# Antibody Fv mutants against 8-oxo-dGTP diphosphatase

Target, 8-oxo-dGTP diphosphatase from Hyphomicrobiales: MCIKSPLLLVVACALLDQNNRVLLTERPEGKSLAGLWEFPGGKVEQGETPEISLIRELEEELGVYVQVNNLHPLTFASHSYATFHLLMPLYLCDHYEGVAQGREGQNLEWVFINDLDKYSMPDADKPLVQVLKNHLL

Starting Fv: VH: QVQLVQSGAEVKKPGASVKVSCKGSGYTSTNYSIHWVRQAPGQRLEWIGEIYTFNRKTKYNQKFKGRVTLTVDISASTAYMELSSLRSEDTAVYYCARGEEYVDVLIWGQGTLVTVSS VL: DVVMTQSPLSLPVTPGEPASISCRSSQSLDDSKDKFSLNWYLQKPGQSPQLLIYGVSNRASGVPDRFSGSGSGTDFTLKISRVEAEDVGVYYCMQSLKGPVTFGQGTKVEIK

The predicted pose of the binder on its target:
């Protein structure tokens, strides 16, 4: 019986550099689905707004520091899985401090927007690529 | 709606090999992993390994390394586990399981009993 | 390997009363990206395991709200607020944050 699927809220960010590239992170060896590339982000914790959660995740994962007013909502993924429904807002951010580092062992790549579809990504992330292309190209 | 259907029970002699299939339906994603887990009679669940469909990388529990081979046929939506050099202590129910994005080891197959007896 | 230790291993209960199962990991499972890697499963007699709780505290689809999960770091708890007859079986915690995937020993819940 999958009629009442709980909602899972996950935030993600398209971090942009000065060369029209967006940051992807590769799940490291030893983690679930190692080798998939994804936009940085994470689960919204109880008591957090999506923006505050994303700011926390960017610092924890990458050592990148972002202000709320630099997060610009672009789109969201809305995807039904067998036991939950994912809602994943994607924010754009091109103004931040710090240099991205894989602080959790993940590999990083700055990827030209036109090359995003060459990367193996989670199903929910794939539609976000097309919206990002339409917005930035 | 997602289902994993495994091949039927097998009886094997020591030293033989067994290949268990796990066919998925009701899910269209191509980027996932299939885990294999066994449960000997009266024992806890024991992870055997996993295979990723998108790059076919495998991880094996060291206990089984050298005897187990995991493969996938993406066009058939079917994963396979082959265990060689069977011993009586390999008698167990073997499960396949797959996750969705953000929830690994979510959906379990019905299990396949493998009996190793002389 | 991350060792998962459950307590108790056997839990006889009276229907209608609460039950609580502890799961302790040998290493911290805190990780902002992979918060979904501590799960609870119920294996009812004669069945394959079924997911109850994923990501420490999220109920899987179709799981009654009498089940709840909590915890962080190395200490995790599954609670059943009012045990029902259909809740009998073996409960397992599982981590998949750090390879290899490991399960607790199981907690057998049965009616007194």
């Amino acid at each position: 019986m999958c009629i009442k699927s709980p909602l899972l809220l996950v935030v993600a960010c398209a971090l942009l550099d000065q060369n029209n590239r967006v940051l992807l992170t590769e799940r490291p060896e030893g983690k679930s689905l190692a080798g998939l590339w994804e936009f940085p982000g994470g689960k919204v914790e109880q008591g957090e707004t999506p923006e505050i959660s994303l700011i926390r995740e960017l610092e924890e994962e990458l050592g990148v520091y972002v202000q709320v007013n630099n997060l610009h909502p672009l789109t969201f993924a809305s995807h039904s899985y067998a036991t939950f429904h994912l809602l994943m807002p994607l924010y754009l951010c091109d103004h931040y401090e710090g240099v991205a580092q894989g602080r959790e062992g993940q590999n990083l790549e700055w990827v030209f927007i036109n090359d995003l579809d060459k990367y193996s990504m989670p199903d929910a992330d794939k539609p976000l690529v097309q919206v990002l292309k339409n917005h930035l190209l | 709606q997602v289902q994993l259907v495994q091949s039927g029970a097998e009886v094997k002699k020591p030293g033989a090999s067994v290949k268990v299939s796990c066919k998925g339906s009701g899910y269209t994603s191509t980027n996932y992993s299939i885990h294999w887990v066994r449960q000997a009679p009266g024992q806890r669940l024991e992870w055997i390994g996993e295979i990723y469909t998108f790059n076919r990388k495998t991880k094996y529990n060291q206990k089984f390394k050298g005897r187990v081979t995991l493969t996938v046929d993406i066009s058939a939506s079917t994963a396979y586990m082959e265990l060689s050099s069977l011993r009586s202590e390999d008698t167990a129910v073997y499960y396949c399981a797959r996750g969705e994005e953000y929830v690994d080891v979510l959906i379990w197959g019905q299990g396949t009993l493998v009996t190793v007896s002389s | 390997d991350v060792v998962m230790t459950q307590s108790p291993l056997s839990l006889p209960v009276t229907p209608g009363e609460p039950a609580s199962i502890s799961c302790r990991s040998s290493q911290s499972l805190d990780d902002s990206k992979d918060k979904f890697s501590l799960n609870w499963y119920l294996q009812k007699p004669g069945q394959s395991p079924q997911l109850l709780i994923y990501g420490v505290s999220n109920r899987a689809s179709g799981v009654p709200d009498r089940f709840s999960g909590s915890g962080s770091g190395t200490d995790f708890t599954l609670k059943i607020s009012r045990v029902e007859a259909e809740d009998v079986g073996v409960y397992y915690c599982m981590q998949s944050l750090k390879g290899p995937v490991t399960f607790g020993q199981g907690t057998k819940v049965e009616i007194k």

Binder residues carry H: (heavy chain) or L: (light chain), and target residues have no prefix. Numbering is sequential along each chain.

CDR-H1 and CDR-H2 cover Leu33 to Leu36, with CDR-H1 also reaching Met121 and Asp123. CDR-H3 lies against Tyr81 to Phe84, while CDR-L1 faces a charged patch that includes Lys31, Lys43 and Glu45. All structures and binding effects here are computed, and none is measured. Each mutant is built on and compared with the reference, the best design so far.

## CDR-H2 and the charged contacts

If you make H:Y52W and H:F54L in the starting Fv, predicted binding goes down. In the reference, H:Tyr52 hydrogen-bonds to the Ala34 backbone, and H:Phe54 rests on Leu33, Gly35 and Leu36. The mutant cannot be placed reliably on the target, so its contacts offer no explanation.

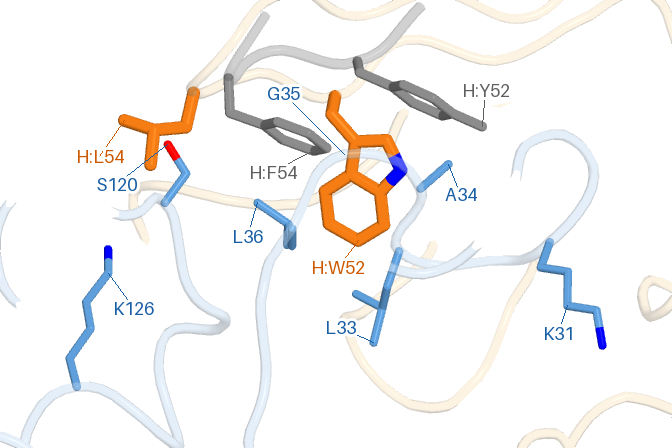
H:Y52W and H:F54L near Leu33, Ala34 and Leu36, with old side chains gray, new ones orange and target residues blue. Only one of the repeated predictions is pictured each time, with dashes for its possible hydrogen bonds; the text counts only contacts that most of the models share.

Bearing H:S29D and L:K35D, the binder is predicted to bind more strongly, and it becomes the reference. H:Asp29 exchanges the serine's hydrogen bond to Asp123 for one to His79, despite sharing a charge with nearby Asp123. L:Asp35 pairs with Lys43, replacing the lysine's salt bridges to Glu45 and Glu57. Either new pairing could account for the gain.

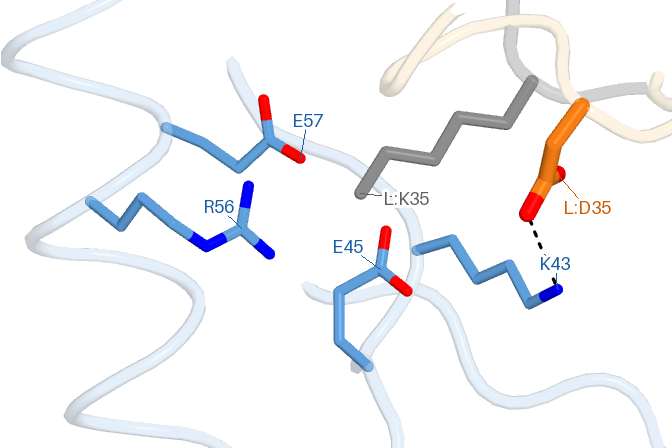
L:K35D with Lys43, Glu45, Arg56 and Glu57.

## The base of CDR-H3

The modeled complex suggests that H:L106A tightens binding greatly, and the mutation is carried forward. The leucine has no stable target contact in the reference, and the alanine only grazes Thr83. However, H:Tyr102 now meets Val10 and H:Ile107 meets Thr83, so removing bulk may let the loop settle better.

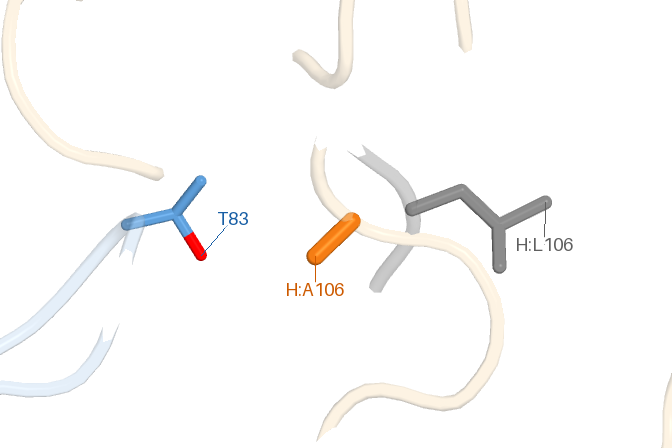
H:L106A beside Thr83.

## CDR-H1, CDR-H2 and the light-chain edge

If you make H:D29P, expected binding drops. Proline loses the His79 hydrogen bond and scarcely reaches Asp123, and neighboring H:Thr30 lets go of Lys126. A polar partner for His79 seems useful here.

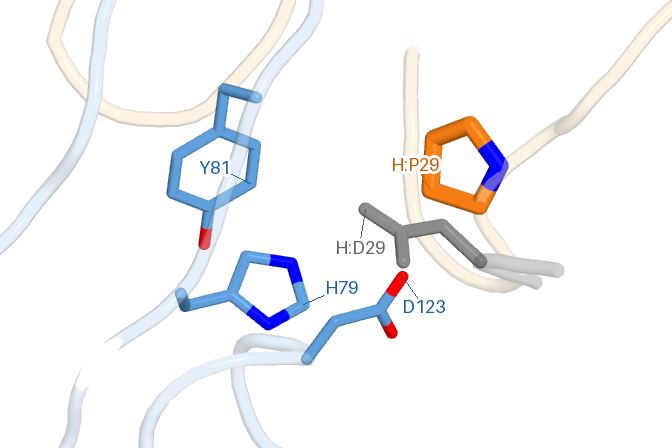
H:D29P with His79, Tyr81 and Asp123.

Bearing H:N31W and L:K33Y, the binder is predicted to bind far less strongly. H:Trp31 stays on Leu36 and reaches Lys126, but lacks the asparagine's hydrogen bond to the Met121 backbone. L:Tyr33 gives up a backbone bond to Lys31 while gaining a bond to Glu38 and contact with Pro28 and Gln106. Wider contact does not rescue the pair, and the two effects cannot be separated.

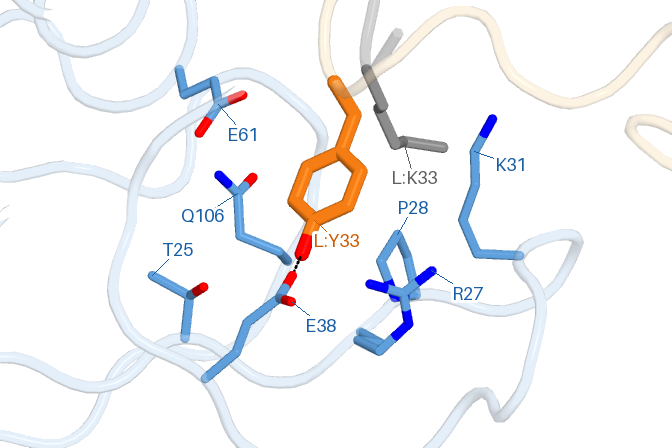
L:K33Y among Pro28, Lys31, Glu38 and Gln106.

The modeled complex suggests that L:S32R with L:L97Q leaves binding about the same as the reference. Before and after, these positions only brush Glu104 and Gly30, respectively, which may explain their tolerance. Neither mutation is kept.

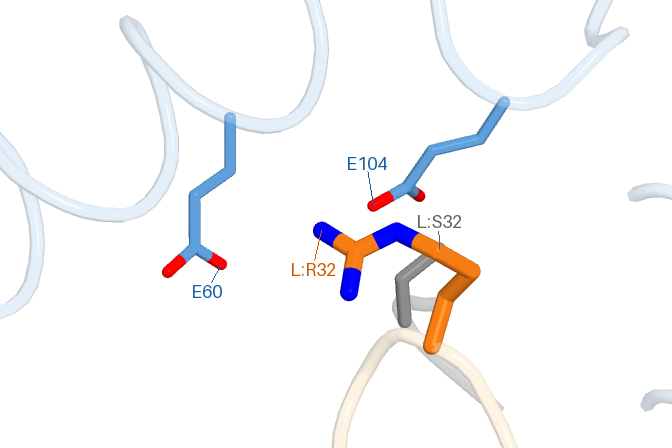
L:S32R with Glu60 and Glu104.

If you make H:Y32L and H:F54V, predicted binding falls sharply. Position H:32 remains at the fringe of Leu33, whereas H:Val54 loses the phenylalanine's hold on Leu33 and Leu36. Valine is probably too short for this hydrophobic patch, though H:Y32L may contribute, and the bond from H:Asp29 to His79 also disappears.

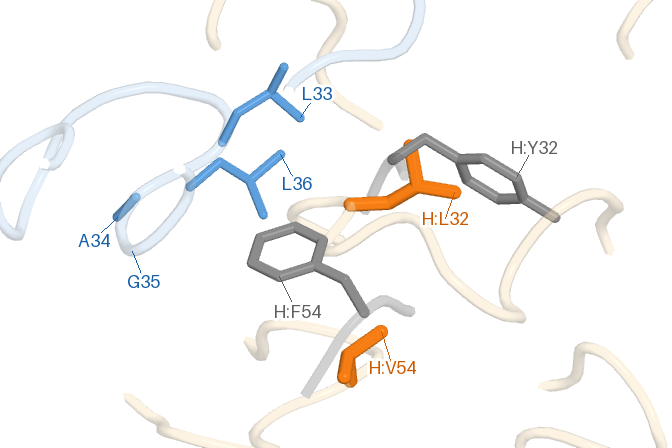
H:F54V and H:Y32L beside Leu33 to Leu36.

Bearing H:D29Q and H:S33Q, the binder is expected to bind much more weakly. H:Gln29 lies against Tyr81 and Asp123 but no longer bonds to His79. H:Gln33 gains a hydrogen bond to target Ser32, where the serine only skimmed Leu33. Losing His79 again looks costly, although the larger residue at H:33 could share the blame.

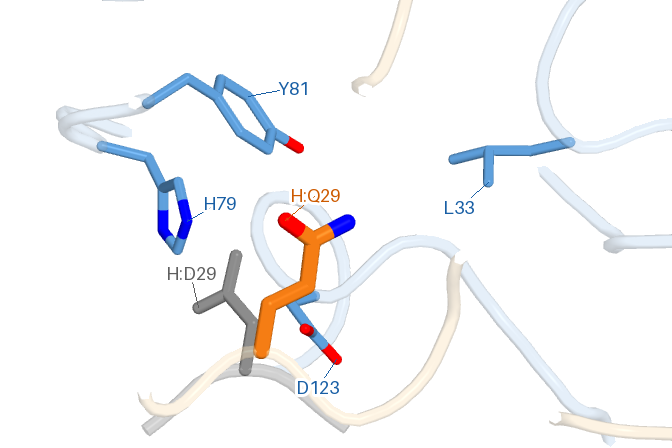
H:D29Q with His79, Tyr81 and Asp123.

The modeled complex suggests that H:N31V loosens binding. Valine preserves the Leu36 contact and the backbone bond to Asp123, but its nonpolar side chain cannot bond to the Met121 backbone. Tryptophan lacks that bond too, which points to it as the asparagine's contribution.

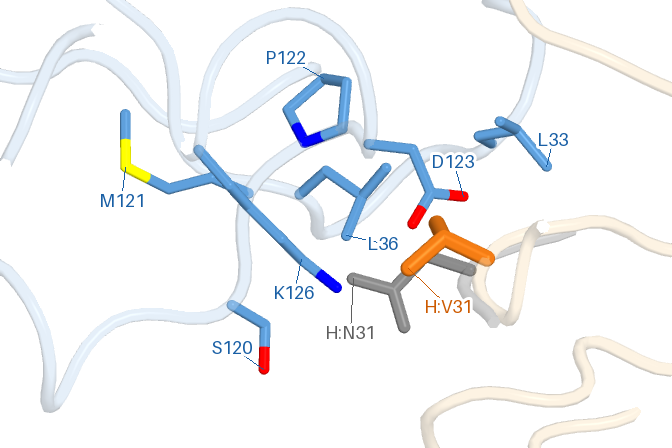
H:N31V with Leu36, Met121 and Asp123.

If you make H:D29E and H:G99A, predicted binding roughly stays put, and the reference stands. Glutamate retains the His79 hydrogen bond and adds contact with Tyr81, while H:Ala99, like the glycine, hardly meets Leu33. Either acidic side chain appears able to serve His79.

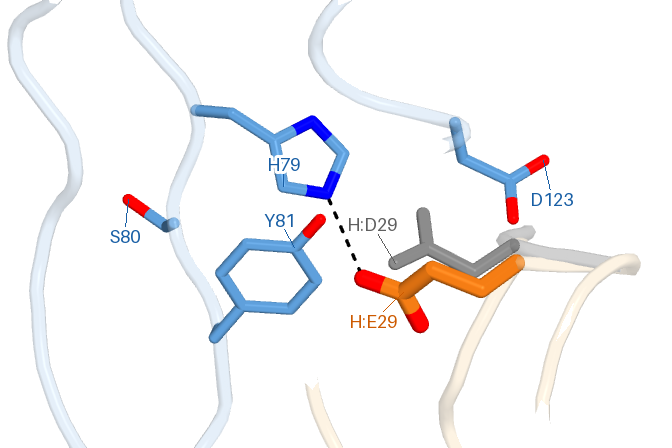
H:D29E with His79, Tyr81 and Asp123.

Bearing H:Y52M and L:Y54D, the binder has about the same computed binding strength, and neither mutation is kept. H:Met52 leans on Leu33, whereas the tyrosine only grazes Ala34 in this reference. L:Asp54 loses its predecessor's contact with Phe84. Both tyrosines may be dispensable, or a gain may offset a loss.

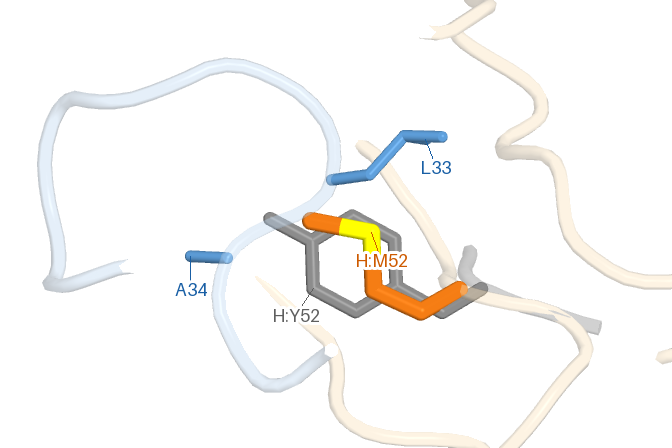
H:Y52M beside Leu33 and Ala34.

The modeled complex suggests that H:F54N with L:S32W loosens binding greatly. H:Asn54 keeps Leu36 but loses Leu33, while L:Trp32 turns a faint contact with Glu104 into a closer one. Every mutant lacking H:Phe54 fares worse, implying that its ring suits these leucines, although none changes that position alone.

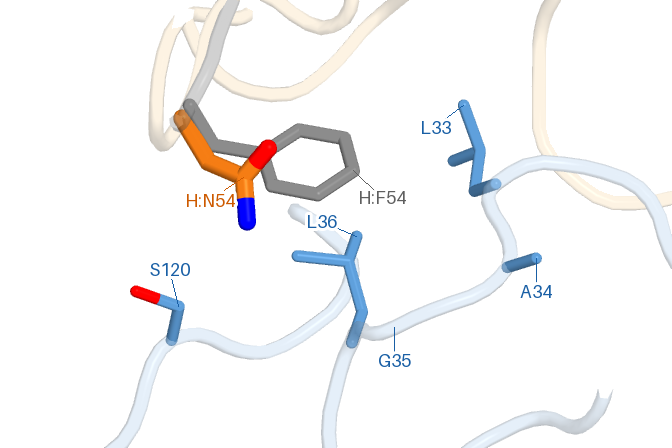
H:F54N with Leu33, Gly35 and Leu36.

## CDR-H3 and its light-chain neighbors

If you make H:A106V and L:D34Y, predicted binding holds about level, so the reference is unchanged. H:Val106 brushes Ala82 as well as Thr83, remaining peripheral like the alanine. L:Tyr34 removes a negative charge near Glu57 and engages Lys31, Lys43 and Glu104. Losses elsewhere, including H:Ile107 on Thr83, may cancel these gains.

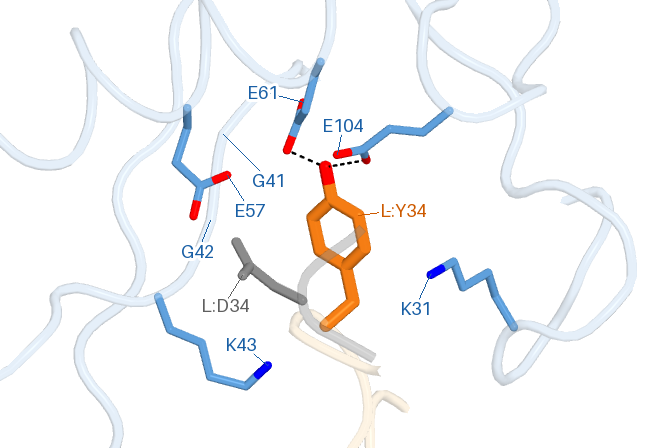
L:D34Y among Lys31, Lys43, Glu57 and Glu104.

Bearing H:E101L and L:F36N, the binder is predicted to bind more strongly, and it becomes the reference. H:Glu101 forms a salt bridge with Arg27 and a hydrogen bond with Tyr81, but sits near the acidic Glu38 and Asp125. Leucine fits against Arg27, Tyr81 and Pro122, plausibly relieving that repulsion. L:Asn36 leaves the phenylalanine's site on Leu8 and Lys43 for Lys31 and Ser32, bonding to the Gly30 backbone. Meanwhile, L:Asp35 takes over the salt bridge to Arg27. Neither mutation can be credited alone.

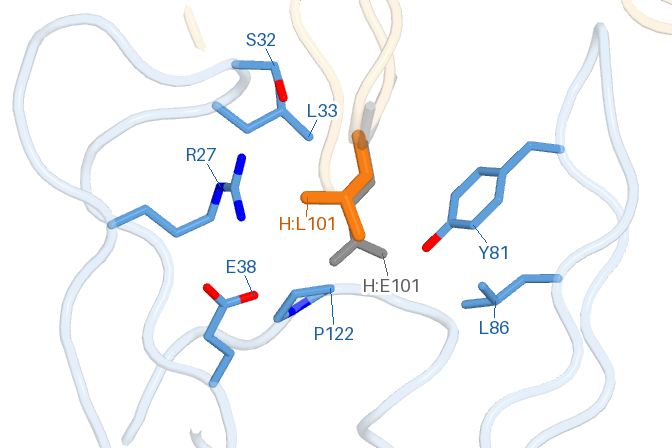
H:E101L with Arg27, Glu38, Tyr81 and Pro122.

The modeled complex suggests that H:V103L with L:Y54P loosens binding relative to the new reference. Both original residues rest on Phe84. H:Leu103 shifts to Thr83, and L:Pro54 makes no lasting target contact. Since the L:Y54D mutant tolerates losing the tyrosine's contact, the cost may come from the change at H:103, from both positions leaving Phe84, or from proline straining the framework.

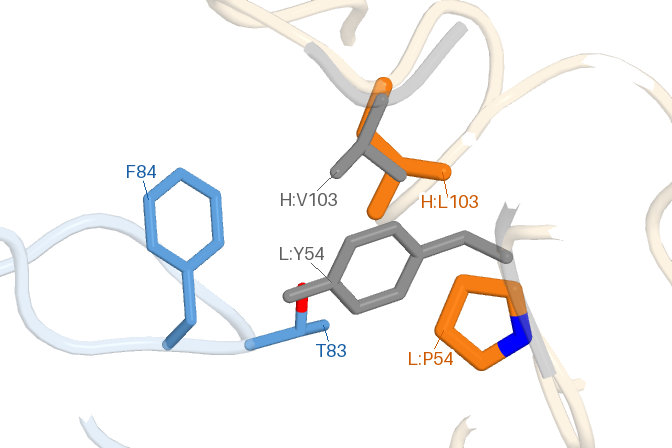
H:V103L and L:Y54P beside Thr83 and Phe84.

## The whole interface

The best design carries H:S29D, H:E101L, H:L106A, L:K35D and L:F36N. It is predicted to bind far better than the start, and its interface is modeled with confidence.

Final Fv: VH: QVQLVQSGAEVKKPGASVKVSCKGSGYTDTNYSIHWVRQAPGQRLEWIGEIYTFNRKTKYNQKFKGRVTLTVDISASTAYMELSSLRSEDTAVYYCARGELYVDVAIWGQGTLVTVSS VL: DVVMTQSPLSLPVTPGEPASISCRSSQSLDDSKDDNSLNWYLQKPGQSPQLLIYGVSNRASGVPDRFSGSGSGTDFTLKISRVEAEDVGVYYCMQSLKGPVTFGQGTKVEIK

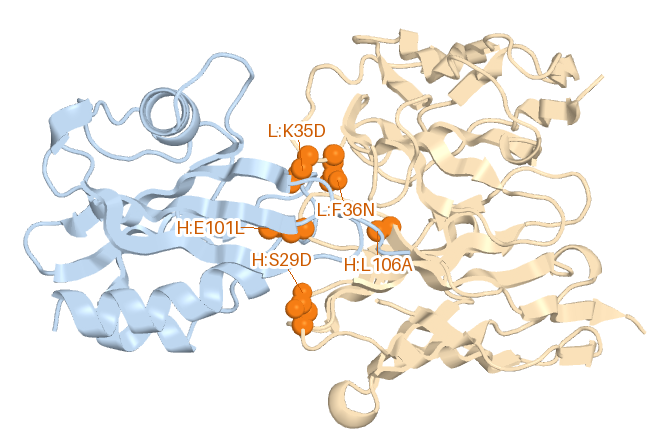
The final complex, with the target pale blue, the binder pale orange and side chains that differ from the start as orange spheres.

In CDR-H1, the predictions favor specific hydrogen bonds: aspartate or glutamate at H:29 for His79, and asparagine at H:31 for the Met121 backbone. In CDR-H2, they favor phenylalanine at H:54 across Leu33 and Leu36. CDR-H3 does best with a largely hydrophobic surface, placing H:Leu101 on Tyr81 and Pro122, and H:Tyr102 and H:Val103 on Phe84. At H:106, alanine in place of leucine gives the clearest single gain, and valine appears tolerated. CDR-L1 does best with small polar residues, L:Asp35 facing the target's basic side chains and L:Asn36 reaching the Gly30 backbone, though each is supported only as part of a pair.

The predictions argue against proline or glutamine at H:29, hydrophobic replacements at H:31, smaller nonaromatic residues at H:54, and changes that pull both H:103 and L:54 away from Phe84.